The target is a sulfatase-modifying factor enzyme-like domain-containing protein from Pseudoalteromonas.

Target sequence: MFDKNDAIAYAEWFSDKTAQTYRLPTEVEWEYAARSGTETEYPWGNETGKNLANCGWCGSEWSNKRTAPVGSFSANAFGLYDTVGNVWEWASSTGNKKDAVVRGGAWNFASSLARASTRLILAPDFRANYIGFRLMSER

Starting minibinder sequence: QRLREVKAKHRAFRKTIENADIELEFFVDENGVPRGRITVSDADDPSGSNSLTIEVELNGSAFEVMEAAAELAEEQGANLTITIPAEFLQ

Computed backbone of the complex, before any changes:
Amino acid sequence: MFDKNDAIAYAEWFSDKTAQTYRLPTEVEWEYAARSGTETEYPWGNETGKNLANCGWCGSEWSNKRTAPVGSFSANAFGLYDTVGNVWEWASSTGNKKDAVVRGGAWNFASSLARASTRLILAPDFRANYIGFRLMSER
Amino acid sequence: QRLREVKAKHRAFRKTIENADIELEFFVDENGVPRGRITVSDADDPSGSNSLTIEVELNGSAFEVMEAAAELAEEQGANLTITIPAEFLQ
Repeated sequence: MFDKNDAIAYAEWFSDKTAQTYRLPTEVEWEYAARSGTETEYPWGNETGKNLANCGWCGSEWSNKRTAPVGSFSANAFGLYDTVGNVWEWASSTGNKKDAVVRGGAWNFASSLARASTRLILAPDFRANYIGFRLMSER
Repeated sequence: QRLREVKAKHRAFRKTIENADIELEFFVDENGVPRGRITVSDADDPSGSNSLTIEVELNGSAFEVMEAAAELAEEQGANLTITIPAEFLQ
């Protein structure tokens, strides 16, 4: 389980280890990648469907239970996995340090909350098994 | 107020504006009771005064209130922001 500060520390460690710059995406960057060129509710269309993502009541094996293994669902058009559901993902912000944002929904949140435009604001030291992150490279 | 009534009032207000933003804020009231408030606002009104805020009882289910706010936002393609303060999660 990673709070926002853990995710930032990991990015700094990984950047040093690889001699490349990695960081959390901004919300704009995260949303751009998640939409992958679409304006639909989800990358695959406007309907939740069944077993298309690991979100609450979404019909996956892991819905409402736990995270799914990487690769259990199709990548979006940009080649990214699990931008809908599985875990909420920390994004960076340029403002108030007392508030932090996660995007994308999770295995225990309904698909309506996993739309690319949904923002969940939490304390940066909050930890849960339904929150994670991904890094982006500035190469 | 009850969630069904809150949804109906927000839907009626929303018909008066072209572009809406939806906000859900959780808080603990002065009596220590966890509550939520849902705001629908006119995204094209820079003053922020063209808005409707209604407090809603959680009745033991924050997720149900979250889904209601998401439903309101989905119906018009509105942006949704949900805020859960630290004291609510402790």

All structures and outcomes described here are computed predictions, and none has been measured in an experiment.

## Variant 1: N79Y, T81E, L89V

On binder strand 4, N79 grazes target S117, while T81 hydrogen-bonds to target R119 and rests against I121. The binder's loop residue L89 lies on target F126.

The variant ranks far lower than the starting design, which remains the parent sequence. No reliable bound structure emerges. Glutamate might seem a natural partner for target R119, but replacing threonine also removes a good strand former, and any of the three mutations could be responsible.

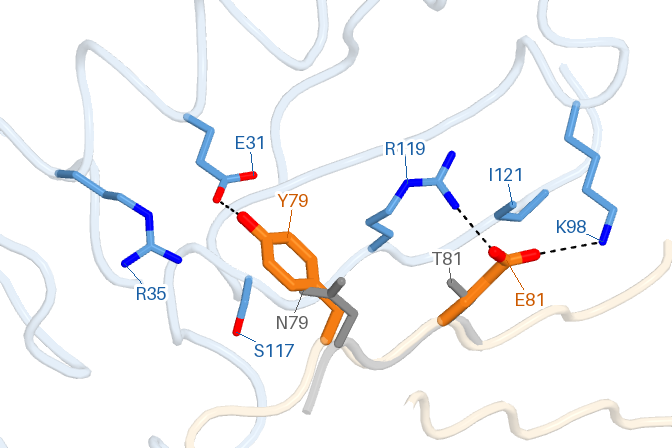
T81E and N79Y near target S117, R119 and I121, with old side chains in gray, new ones in orange and target residues in blue. Each close-up shows one of several predicted models, with close polar atoms joined by dashes; the text follows the consensus of the predictions, so the two can differ.

## Variant 2: E71K

E71, on binder helix 2, has no lasting contact with the target. Reversing its charge is predicted to be helpful, and E71K joins the parent sequence.

The lysine only brushes target S112. Elsewhere, binder E74 is no longer close to the like-charged target E41, binder A86 gains contact with target F126, and binder I84 leaves target L122. Reduced repulsion may explain the gain better than the lysine's own slight contact.

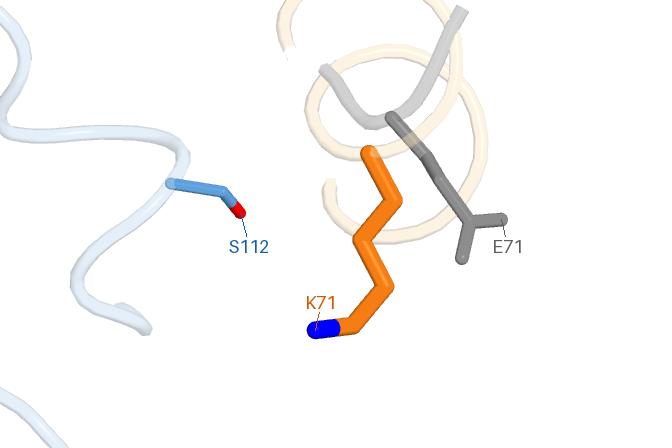
E71K beside target S112.

## Variant 3: E67D, A73L

Both sites are on binder helix 2, where E67 leans on target A110 and A73 just reaches target R115.

Predicted binding is much weaker, and the binder cannot be placed with confidence. The shorter aspartate may fall short of its partner, or leucine may crowd its surroundings.

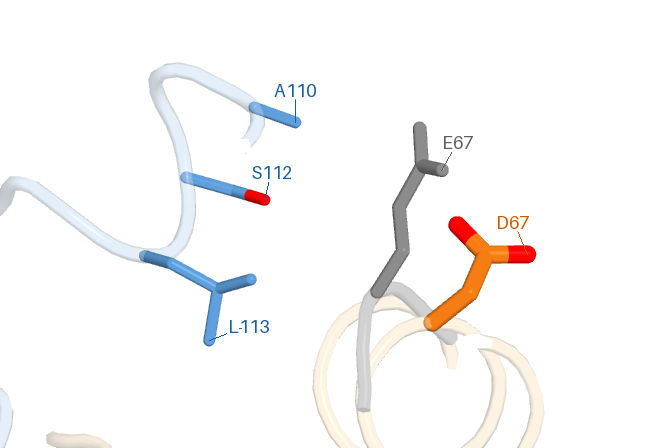
E67D laid onto the parent's pose, near target A110, S112 and L113.

## Variant 4: R14L, F63D, A70I

R14, on binder helix 1, makes no consistent target contact. On helix 2, F63 sits against target F109, and A70 against target S112 and L113.

The calculation strongly disfavors this combination and leaves its bound position uncertain. Plausible costs are a charge replacing an aromatic contact and a branched side chain where only a methyl group sat.

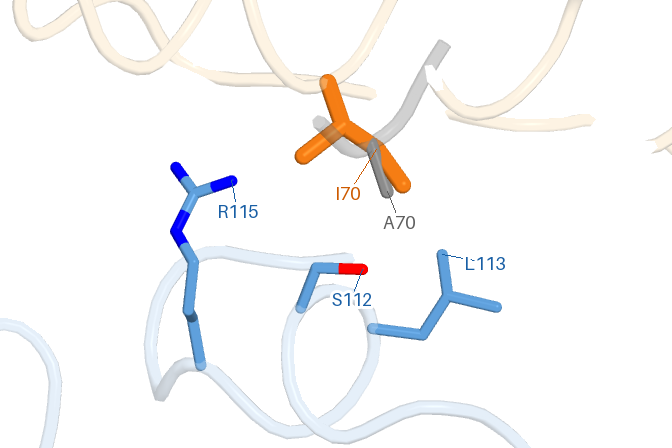
A70I with target S112, L113 and R115.

## Variant 5: I82R

I82, on binder strand 4, forms backbone hydrogen bonds with target R119 and I121, as neighboring strands do in a sheet. Its side chain meets target L120.

This single mutation is predicted to destabilize the complex severely, leaving no trustworthy arrangement. Arginine can make the same backbone bonds, so the likely problem is a long, charged side chain at a hydrophobic contact.

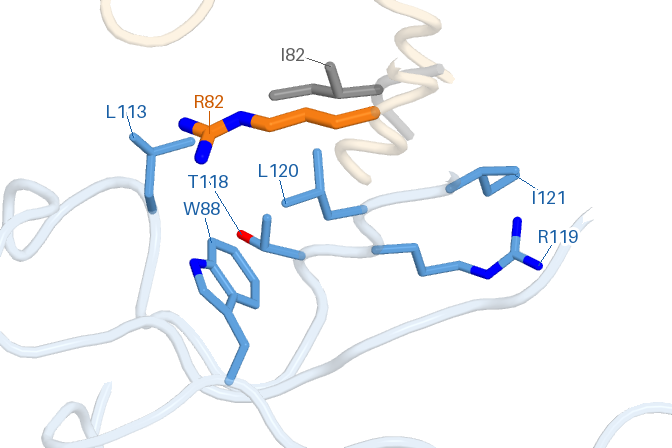
I82R superimposed on the parent's pose, with target R119, L120 and I121.

## Variant 6: E74Q, L89F

Binder E74, on helix 2, lies against target R115, and binder L89 against target F126. The variant ranks higher, and both mutations enter the parent sequence.

Q74 hydrogen-bonds to target Y42 and touches S112 and R115, while F89 keeps the contact with target F126. Binder I84 regains target L122, and binder A86 loses target F126. A neutral amide plausibly suits a polar site near the acidic target E41, although the new aromatic pairing could also contribute.

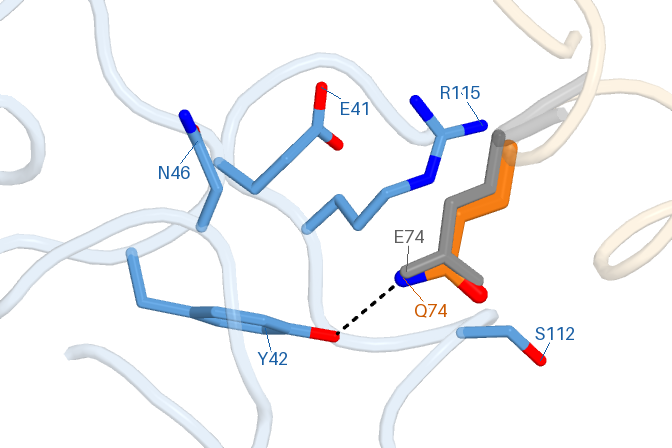
E74Q among target E41, Y42, S112 and R115.

## Variant 7: K71E, Q74E, I84Y

Binder K71 skims target S112, and Q74 engages target Y42, S112 and R115. On strand 4, I84 contacts target L120 and L122 and bonds to the backbone of I121.

Together the mutations are predicted to be very harmful. E71 has no steady partner, and E74 makes only glancing contacts, without the hydrogen bond. Y84 keeps the backbone bond and target L122 but loses L120. Both the restored negative charges and the poorer packing may matter.

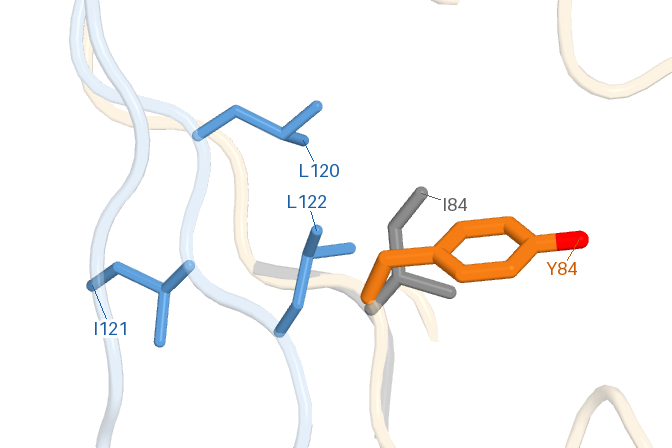
I84Y alongside target L120, I121 and L122.

## Variant 8: Q74L

In the parent, binder Q74 hydrogen-bonds to target Y42 and rests on S112 and R115. With leucine there, the design ranks far lower.

No dependable complex is found. Because this mutation comes alone, it suggests that being uncharged is insufficient at position 74: the polar amide probably matters too.

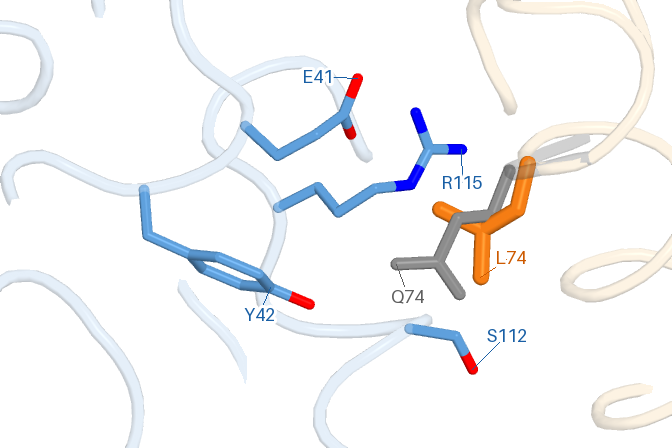
Q74L placed on the parent's pose, near target E41, Y42, S112 and R115.

## Variant 9: I84Q, F89M

Binder I84 pairs with the backbone of target I121 and touches L120 and L122, while binder F89 meets target F126.

The pair is heavily disfavored by the calculation, with no well-defined binding mode. A polar glutamine against two target leucines is a likely liability, though its effect cannot be separated from that of F89M.

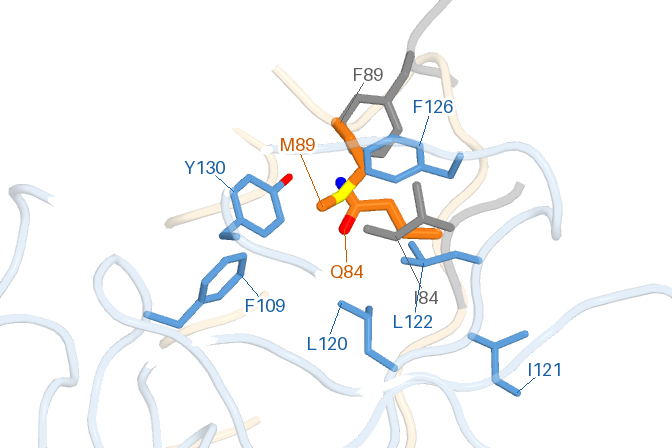
I84Q and F89M with target L120, I121, L122 and F126.

## Variant 10: M66F, A78Y

M66, on binder helix 2, touches target F109. A78, in a binder loop, hydrogen-bonds through its backbone to target R115.

Predicted binding is far weaker, and the new contacts cannot be assigned reliably. A rigid ring may fit poorly where flexible methionine sat, or the tyrosine may disturb the loop.

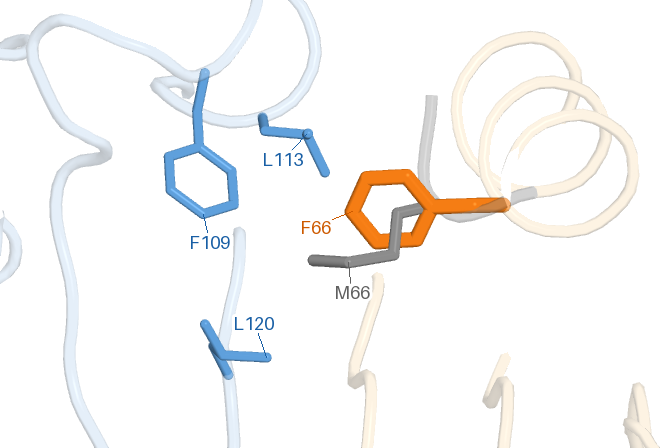
M66F near target F109, L113 and L120.

## Variant 11: A70T, N79D

Binder A70 nestles against target S112 and L113, and binder N79 lightly touches target S117. This variant falls far below the parent in the ranking.

Its placement on the target is unresolved. As in variant 4, a branched residue replaces A70, hinting at limited room, but neither variant tests that change alone.

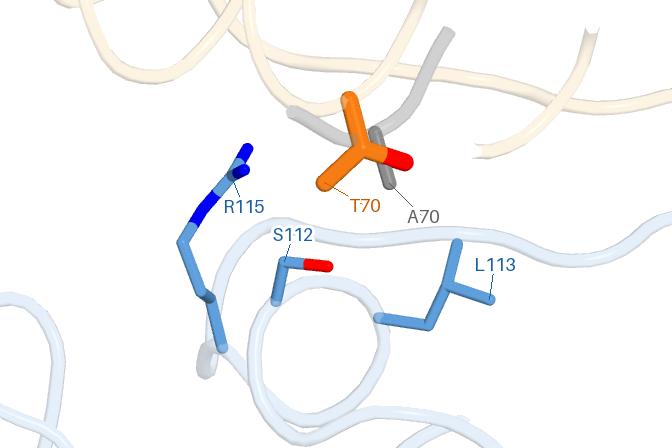
A70T beside target S112, L113 and R115.

## Variant 12: F63L, I84F, F89I

These mutations exchange one hydrophobic residue for another. Binder F63 contacts target F109, I84 contacts target L120 and L122, and F89 contacts target F126.

The variant ranks lower, though less sharply than the earlier losses. L63 and I89 keep their partners, and binder M66 gains target L113. F84 retains target L122 and the backbone bond to I121 but, like Y84, loses L120. An aromatic ring may therefore be the wrong shape here, though the smaller residues at 63 and 89 could share the cost.

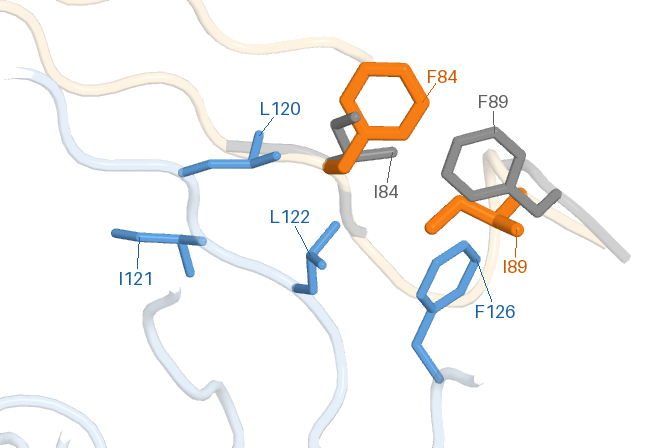
I84F and F89I with target L120, I121, L122 and F126.

## Variant 13: M66L, A70E, N79H

Binder M66 lies on target F109, A70 on target S112 and L113, and N79 at the edge of target S117.

The set is predicted to destabilize the complex greatly and gives no convincing bound structure. Glutamate adds both bulk and charge at position 70, again consistent with a tight site, although the other mutations cloud that reading.

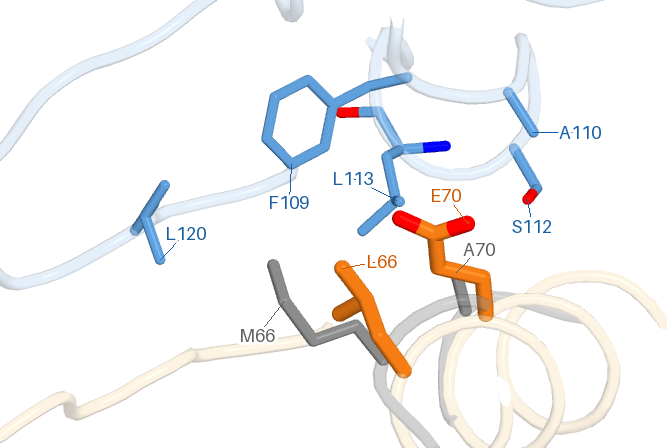
A70E and M66L overlaid on the parent's pose, near target F109, S112 and L113.

## Variant 14: L80Q

L80, on binder strand 4, makes a backbone hydrogen bond with target R119. Glutamine here is predicted to be highly harmful.

The binder has no clear position on the target, and the backbone bond alone does not explain why. Leucine may help hold the strand in place through hydrophobic packing.

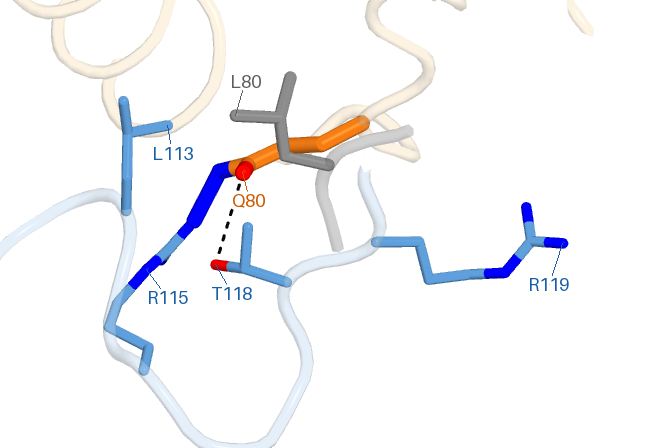
L80Q with target L113, R115, T118 and R119.

## Variant 15: M66F, E67L, A86G

On binder helix 2, M66 and E67 touch target F109 and A110, respectively. The binder's loop residue A86 grazes target A123.

The calculation strongly disfavors the variant and settles on no reliable complex. M66F appears in a second large loss, but again in company, so the leucine or a loop loosened by glycine could equally be at fault.

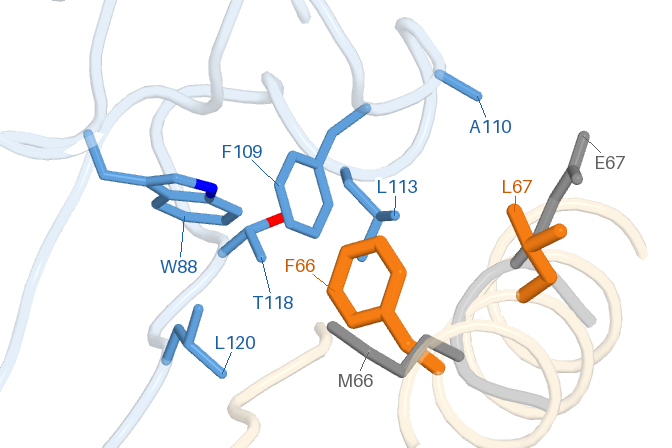
M66F and E67L laid onto the parent's pose, with target F109, A110 and L113.

## Variant 16: A78T, L80M

Both binder residues form hydrogen bonds through their backbones, A78 to target R115 and L80 to target R119.

Predicted binding becomes much weaker, and the bound geometry is uncertain. Taken with L80Q, this suggests that position 80 may need leucine's shape as well as its hydrophobicity, though A78T may contribute.

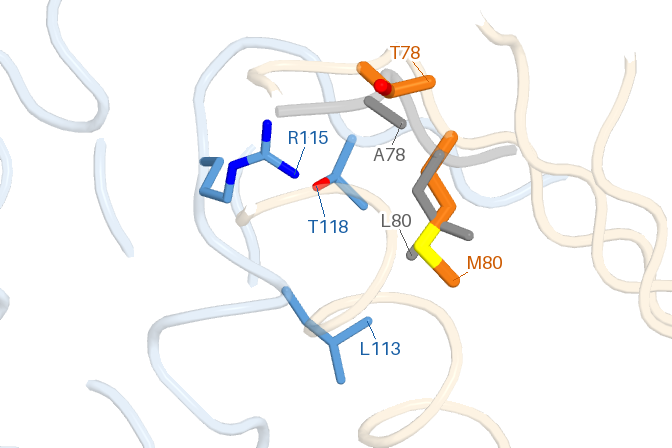
L80M and A78T near target L113, R115 and T118.

## Variant 17: Q76M, A78M, F89L

Q76, on binder helix 2, has no persistent target contact. Binder A78 bonds through its backbone to target R115, and binder F89 rests on target F126.

The variant ranks higher, and all three mutations are kept. M76 still lacks a steady partner, M78 only brushes target R115, and L89 stays on target F126. Binder M66 gains target L113 and binder A86 gains target F126, while binder I84 loses target L122. The mutated residues' own contacts do not explain the improvement, which may reflect a small shift in how the binder sits.

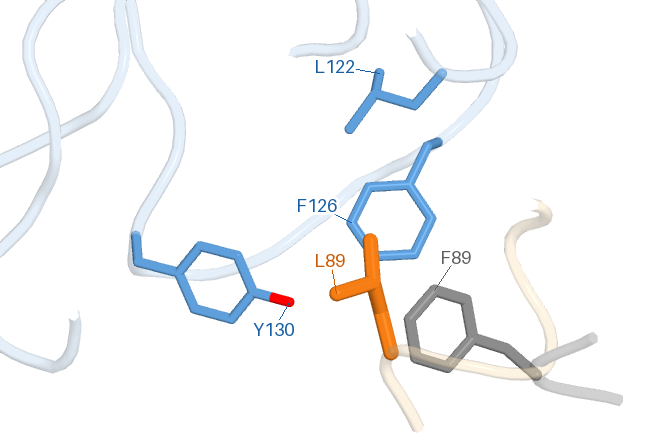
F89L with target L122, F126 and Y130, the previous binder laid onto the new pose.

## What the target wants from a binder

Variant 17 is the best design overall and ranks far higher than the start. It carries E71K, E74Q, Q76M and A78M, with position 89 back at its original leucine.

Final sequence: QRLREVKAKHRAFRKTIENADIELEFFVDENGVPRGRITVSDADDPSGSNSLTIEVELNGSAFEVMEAAAKLAQEMGMNLTITIPAEFLQ

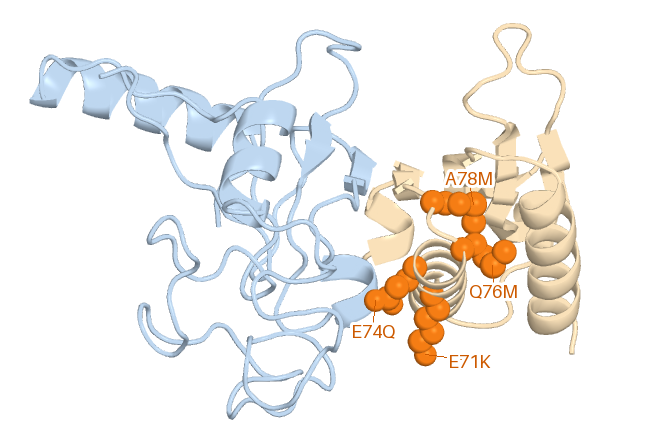
The final complex, with the target in pale blue, the binder in pale orange and side chains that differ from the start as orange spheres.

The predictions favor a binder strand, residues 80 to 84, paired with the backbone of target R119 and I121. Single mutations give the clearest support for hydrophobic L80 and I82. Binder I82 and I84 cover target L120, while T81 and T83 contact target I121, and T81 also hydrogen-bonds to target R119.

On binder helix 2, the favored pattern is hydrophobic F63 and M66 against target F109, E67 against target A110, and a small A70 against target S112 and L113. Lysine is preferred to glutamate at binder position 71. Neutral, polar glutamine suits position 74 beside target R115, although its hydrogen bond to target Y42 is absent from the final model. In the binder's terminal loop, A86 and L89 cover target F126, and phenylalanine also appears acceptable at 89.

The calculations argue most directly against arginine at binder position 82, glutamine at 80 and leucine at 74. Larger residues at 70 and aromatic or polar residues at 84 also look best avoided, though that evidence comes only from combined mutations.